Side-chain substitutions in a minibinder against a Thermoactinomyces DUF4303 protein

The starting design is a helical minibinder of 70 residues, and the modelling cannot say with confidence how it sits on its target, a DUF4303 domain-containing protein from Thermoactinomyces. All structures here, and all verdicts on whether binding rises, falls or holds, are computed rather than measured.

Target sequence: MDKKTQSLVRESINEKKEEVIRQFHFLLNYPFHPEATFILLEVRGDTGSFGISVTQMNGWGKQLNKNAYGKYDSDLVGFVFDVYANLEQDYNEIINDLELVDEIDDYAKEYFVPFIQECFNQAGGKNAKIPFYLYYPNSGDAYDLVKEKWLDEDEYL

Starting binder sequence: MNEKELRILKLKVLPVARKNGFFDPVLRIYWGLFPIYGDDASRIRAMLDLILANPEAPEEVKELIRREYG

Predicted structure:
Amino acid sequence: MDKKTQSLVRESINEKKEEVIRQFHFLLNYPFHPEATFILLEVRGDTGSFGISVTQMNGWGKQLNKNAYGKYDSDLVGFVFDVYANLEQDYNEIINDLELVDEIDDYAKEYFVPFIQECFNQAGGKNAKIPFYLYYPNSGDAYDLVKEKWLDEDEYL
Amino acid sequence: MNEKELRILKLKVLPVARKNGFFDPVLRIYWGLFPIYGDDASRIRAMLDLILANPEAPEEVKELIRREYG
Repeated sequence: MDKKTQSLVRESINEKKEEVIRQFHFLLNYPFHPEATFILLEVRGDTGSFGISVTQMNGWGKQLNKNAYGKYDSDLVGFVFDVYANLEQDYNEIINDLELVDEIDDYAKEYFVPFIQECFNQAGGKNAKIPFYLYYPNSGDAYDLVKEKWLDEDEYL
Repeated sequence: MNEKELRILKLKVLPVARKNGFFDPVLRIYWGLFPIYGDDASRIRAMLDLILANPEAPEEVKELIRREYG
């Protein structure tokens, strides 16, 4: 994939920067369930449309779906991205070029790590009271936004 | 419609939604259904129904869904 296309994909993601920072600021002050041990930010999507969902976890085996006040977590609005937004090609031209689709999807997933890390830091994420993990369900890899490193295998226990 | 056909319809809906300034709402609807439904076919069906019921959804998006989804 050429450098111009990479730059346009980054621009499409970067356009969400202020929104993502505002949402992290909200999340850092959110009344999470008192039993929550970490917040899972799960990357989902393909073919240029991605979302990052927000889930409260008590260890890797238990999802919590109510906050500290007993309210459902409908207020935990995640992030959405149109990584094709600034591309020059028409949408149908992109989605019919399967090699390009895969290349853009892989690049966007790689770029989400530094992008989300930067937004998290700018929102004051280093002061987070519990860990925030950026999680890729297909690979099982989780990135700790507070420690700025991938989890080791024994940290999933 | 089976899961493959529903995924294809979702891919047809997204560019029409983007053209009409409705891309982010479609995605927020779809991701909001993940805690409710365990399979993609159910999530896409519910997404399509919610768009059709949404008075703010652009008519061009609704017309596409009615034509393809029935």

The variants form a ranked series. Each step makes one substitution in the incumbent, the best binder so far, and is compared with it.

1. F23R, in the binder's second helix, makes computed binding go down. An aromatic ring gives way to a flexible, positively charged side chain. Neither version has a reliable placement on the target, so contacts cannot explain the difference. The starting design remains the incumbent.

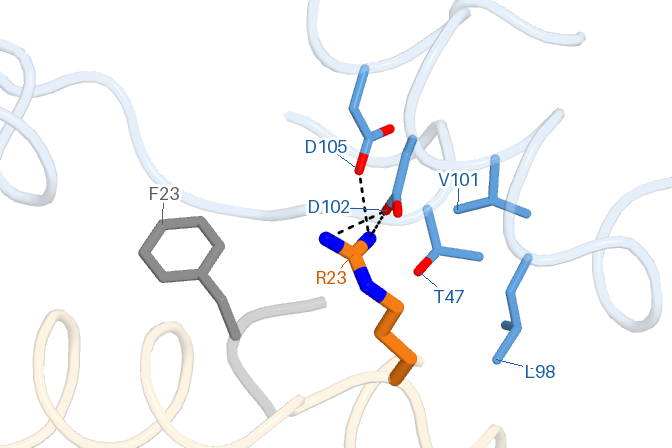
F23R with the old binder laid onto the new pose, showing the old side chain in gray, the new one in orange and target T47, L98, V101, D102 and D105 in blue. In every panel, a dashed line is a polar contact in that particular model; some don't hold up in repeat predictions, and the text doesn't count them.

2. L27A, also in helix 2, has a large positive predicted effect. The binder now takes up a well-defined position, with A27 just grazing target S49 and V80. These residues lie in strands, and the likely reading is that leucine is too bulky to let the helix settle against them, whereas a methyl group fits. This variant becomes the incumbent.

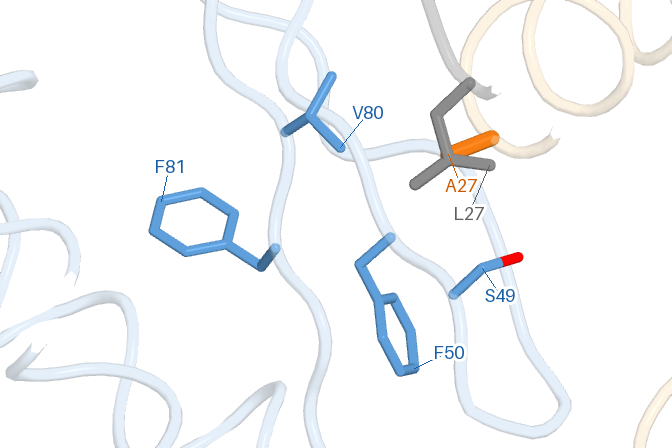
L27A beside target S49, F50, V80 and F81.

3. With L14P, in helix 1, computed binding goes down sharply. In the incumbent, L14 rests against target G48 and S49; the proline variant cannot be placed reliably. Proline lacks both leucine's reach and the amide hydrogen needed for helical hydrogen bonding, so it may remove a contact and distort the helix at once. L14 stays.

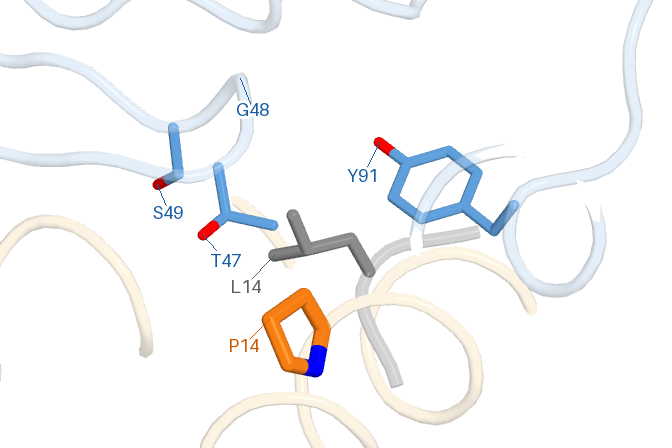
L14P with target T47, G48, S49 and Y91.

4. R28E reverses a charge in helix 2, and the predicted effect is negative. Arginine hydrogen bonds to the backbone of target V77 and lies against V77 and V80, while glutamate keeps only the V80 contact. A carboxylate cannot donate a hydrogen bond to a backbone carbonyl, which plausibly accounts for the loss. The incumbent keeps R28.

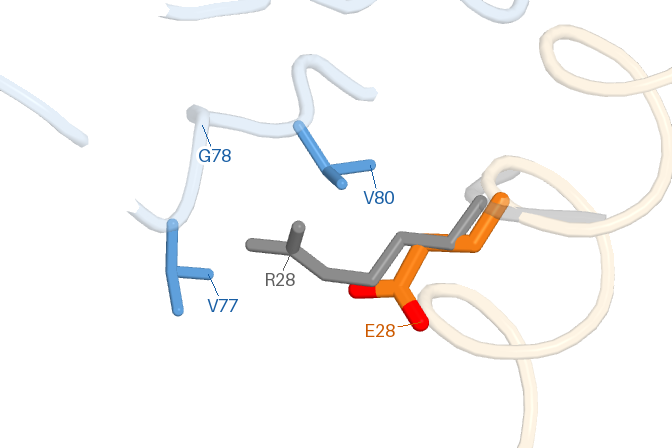
R28E near target V77, G78 and V80.

5. For D24I, in helix 2, the predicted effect is strongly negative. D24 forms a salt bridge with target K16 and touches target V80; with isoleucine, the arrangement of the complex becomes uncertain. A hydrocarbon side chain might suit the valine, but it offers the lysine no opposite charge, and that pairing appears to matter. The substitution is dropped.

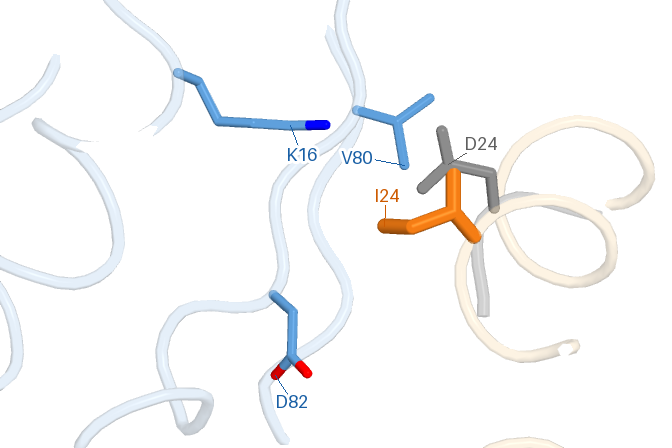
D24I alongside target K16, V80 and D82.

6. F23H, in helix 2, sends computed binding far down. The incumbent's phenyl ring spreads across target S49, V80, F81 and D82, whereas the histidine variant has no dependable pose. Histidine is aromatic too, but smaller and more polar, and probably covers this strand surface poorly. F23 is retained.

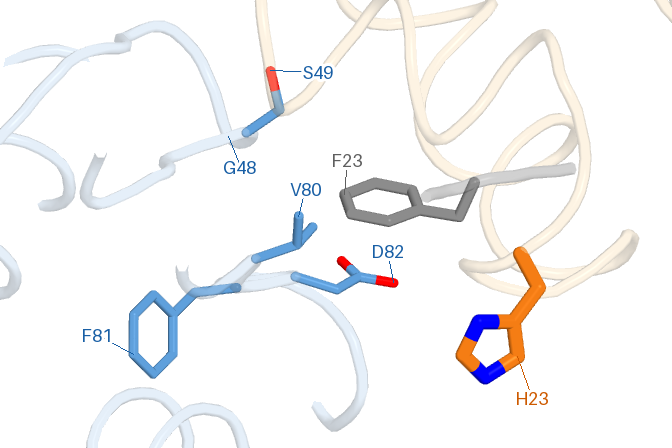
F23H with the variant laid onto the earlier design's pose, among target G48, S49, V80, F81 and D82.

7. Y69W, in helix 4, leaves computed binding about the same. Neither tyrosine nor tryptophan makes a lasting contact with the target from this position near the binder's C-terminus, so the larger ring presumably has nothing to add. The incumbent stands, with Y69.

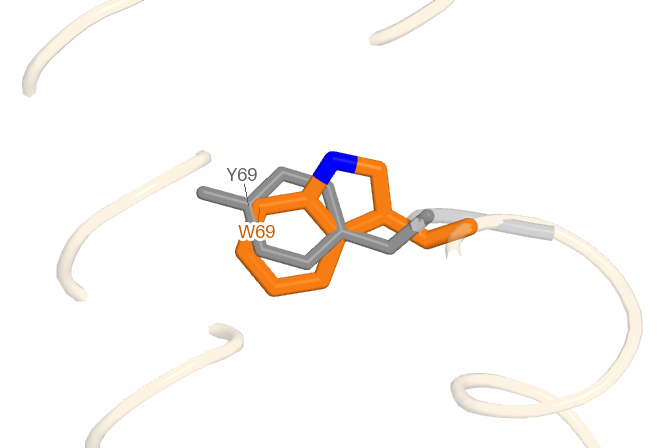
Y69W, with no target residue close enough to be drawn.

8. After R18H, in helix 1, computed binding goes down steeply. R18 makes a salt bridge with target D82, and the variant no longer docks in a trustworthy way. Histidine is shorter than arginine and mostly uncharged at neutral pH, so it likely lacks both the reach and the charge for this pairing. R18 stays.

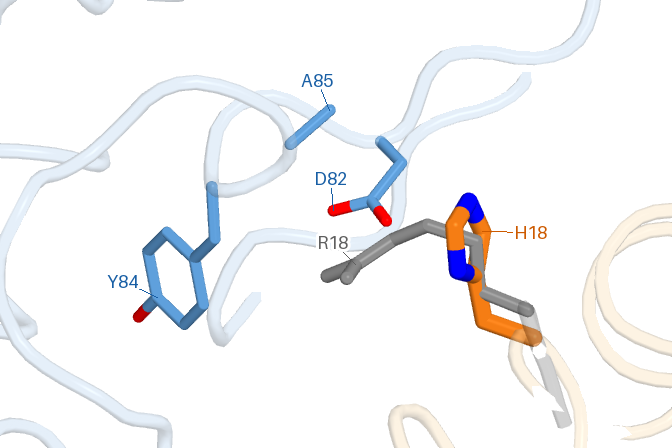
R18H with target D82, Y84 and A85.

9. F23Y adds a hydroxyl to the ring in helix 2, with a negative predicted effect. Tyrosine hydrogen bonds to target S49 and still touches D82, but gives up phenylalanine's packing against target S49, V80 and F81. Binder K10 trades packing for a hydrogen bond at target T47 and loses its bond to S49, while binder R7 loses its bond to T47. The new polar contacts apparently do not repay these losses, and F23 is kept. All three replacements tried so far at this position are more polar than phenylalanine, which suggests a preference for a nonpolar ring.

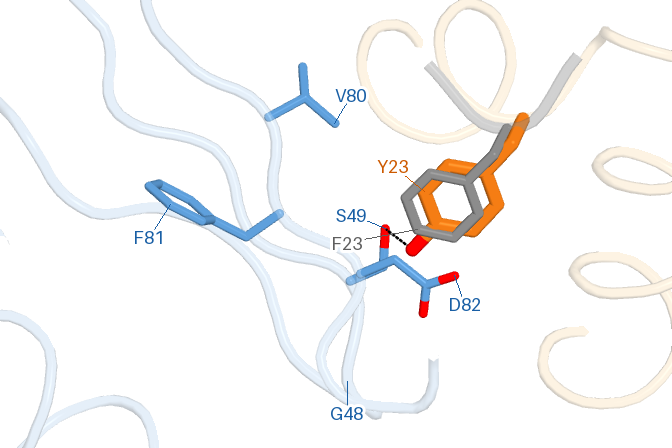
F23Y among target G48, S49, V80, F81 and D82.

10. Computed binding goes down with L11I, in helix 1. L11 nestles among target T47, Y84, I95 and V101, and its backbone hydrogen bonds to target Y91. Isoleucine touches only Y91 and I95. Binder R7 also loses its contacts with target T47 and L98, and binder R43 its salt bridge with target D46. Because the two side chains are isomers, shape is the probable cause: isoleucine branches closer to the backbone. Leucine remains.

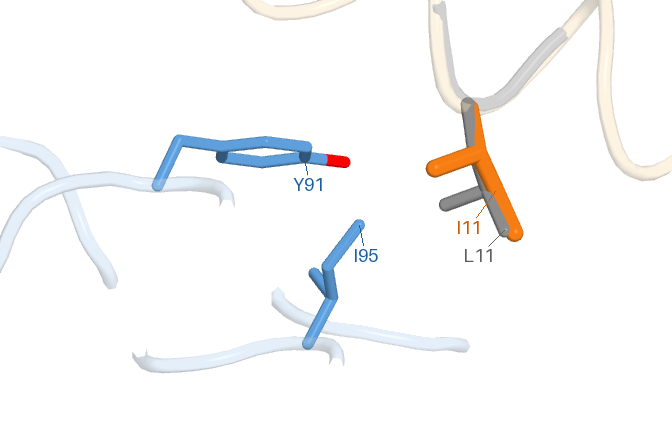
L11I with the old binder laid onto the new pose, beside target Y91 and I95.

11. R18V, in helix 1, has a large negative predicted effect. The salt bridge with target D82 disappears, valine leans on target Y91, and the binder shifts. Helix 2 gains contacts, including a salt bridge from binder R28 to target E19, but binder K4 and R7 let go of target L98, and R7 of target T47. Taken with R18H, this suggests that a long, positive side chain reaching D82 helps hold the binder in register. The incumbent is unchanged.

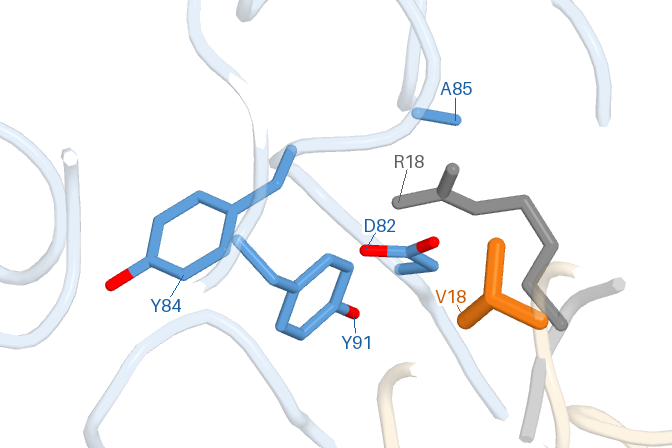
R18V near target D82, Y84, A85 and Y91.

12. With A27Y, in helix 2, computed binding goes down by a wide margin. Alanine's light touch on target S49 and V80 is replaced by a complex with no settled geometry. Leucine and tyrosine both fare far worse than alanine here, so the sparse contact probably marks a tight approach with little room to fill. A27 stays.

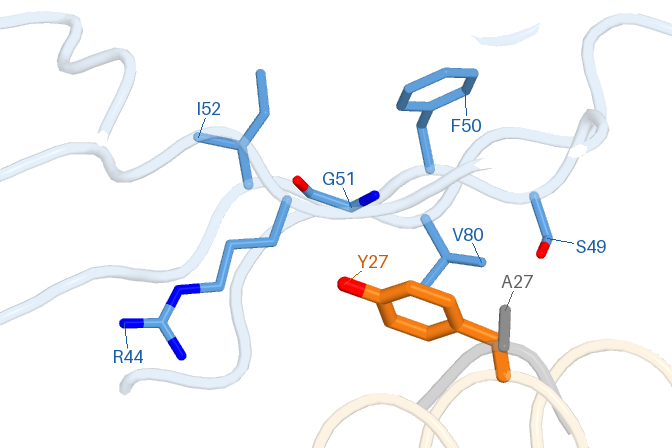
A27Y with target R44, S49, F50, G51, I52 and V80.

13. D40R reverses a charge in helix 3, and computed binding goes up. D40 sits close to target D46, two negative charges side by side; R40 lies against that aspartate and forms a salt bridge with it. Binder R7 gains packing against target T47 and a salt bridge with target D105, while binder K10 loses its salt bridge with D46 and binder W31 its contact with target F79. Turning repulsion into attraction is the simplest explanation for the gain. The incumbent is now L27A+D40R.

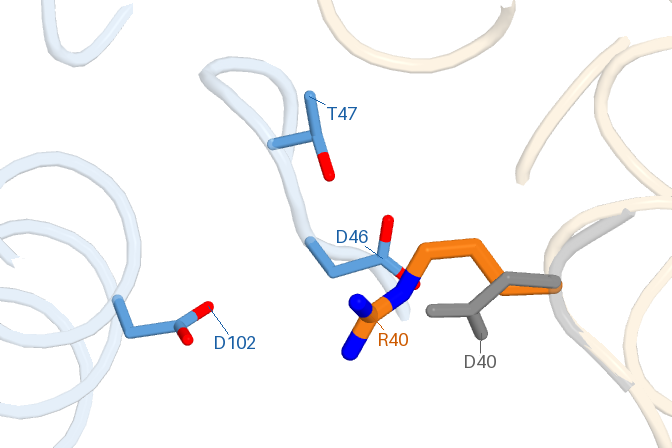
D40R beside target D46, T47 and D102.

14. The predicted effect of D24L, in helix 2, is strongly negative. Leucine preserves the contact with target V80 but cannot pair with target K16, and binder R28 loses its hold on target V80 and the V77 backbone. As with D24I, hydrophobic bulk seems a poor exchange for the salt bridge. D24 is retained.

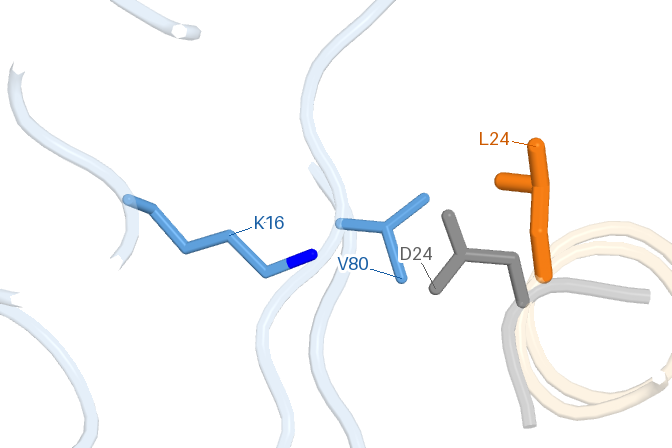
D24L with target K16 and V80.

15. L11F, in helix 1, drives computed binding sharply down. Where leucine engages target T47, Y84, Y91, I95 and V101, phenylalanine makes no persistent contact. Binder R7 and K10 also lose their packing against target T47, and R7 its salt bridge with target D105. The rigid ring may be too large for the pocket, unsettling its neighbours on the helix. The substitution is set aside.

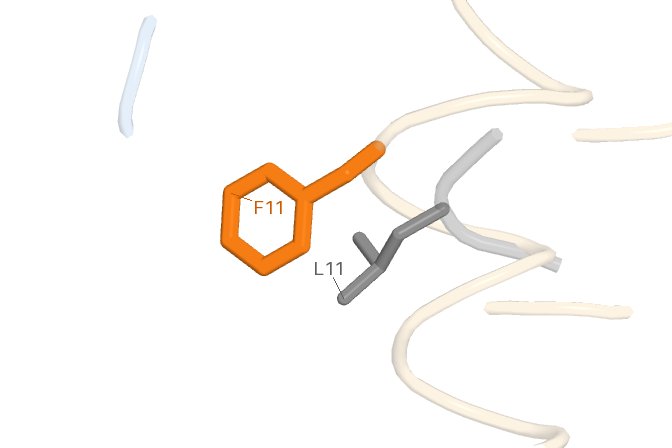
L11F with the old binder laid onto the new pose and no target residue near enough to be drawn.

16. For L11R, at the same helix 1 position, the predicted effect is negative and large. Leucine occupies a mostly nonpolar pocket on the target, and with arginine the binder has no reliable placement. Burying a charge among target Y84, I95 and V101 would be costly. Together with isoleucine and phenylalanine, this points to a site selective for shape as well as hydrophobicity. L11 stays.

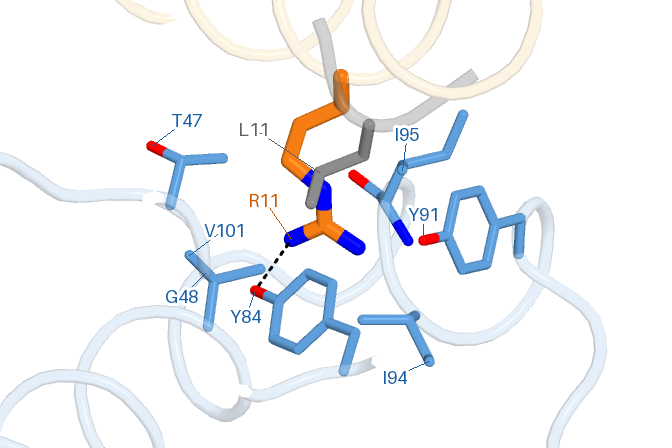
L11R among target T47, G48, Y84, Y91, I94, I95 and V101.

17. W31M, in helix 2, has a positive predicted effect. Tryptophan covers target R44, G51, I52, S53, G78 and V80; methionine keeps all but G78 and V80. Binder A27 now rests against target V80, and binder R28 gains packing against target V77 and a hydrogen bond to the G78 backbone, although binder F23 loses touch with V80. The slimmer, flexible side chain may let the neighbouring helical turn seat more closely. W31M is carried forward.

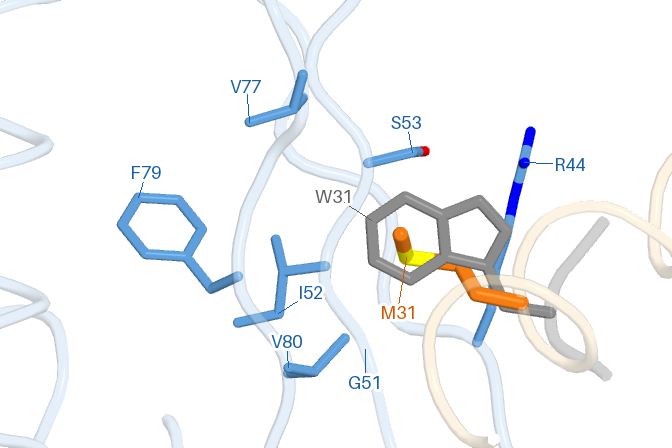
W31M with target R44, G51, I52, S53, V77, F79 and V80.

The best design overall is L27A+W31M+D40R. Its predicted binding is far better than that of the start, and its interface is modelled with confidence.

Final binder sequence: MNEKELRILKLKVLPVARKNGFFDPVARIYMGLFPIYGDRASRIRAMLDLILANPEAPEEVKELIRREYG

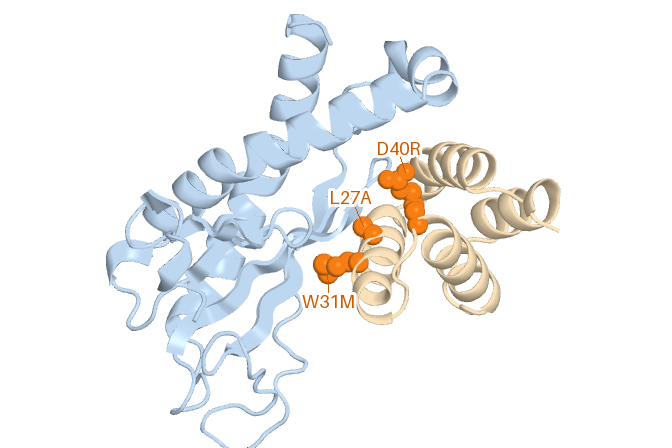
The whole final complex, with the target in pale blue, the binder in pale orange and the side chains that differ from the start as orange spheres.

The predictions favor a binder with closely fitted nonpolar side chains and complementary charges around them. On helix 1, they favor leucine at position 11 for the pocket formed by target T47, Y84, I95 and V101, and leucine at 14 over target G48 and S49, though only proline is compared there. On helix 2, facing the target's strands, they favor phenylalanine at 23, a residue as small as alanine at 27, and methionine over tryptophan at 31.

Among charged residues, the preferred pairings are binder R18 with target D82, binder D24 with target K16, and binder R40 with target D46, while binder R28 donates hydrogen bonds to the target backbone at V77 and G78. In the final model, binder R7 also pairs with target D102 and D105, and binder K10, Y30, F34, P35 and R43 gather around target R44 to T47. These positions are never varied, so their preferences are untested.

The predictions argue against bulk at binder position 27, proline at 14, more polar side chains at 23, and altered branching, a ring or a charge at 11. They also disfavor giving up the charges at 18 and 24, even for a hydrophobic contact, and placing an acidic residue at 28 or 40.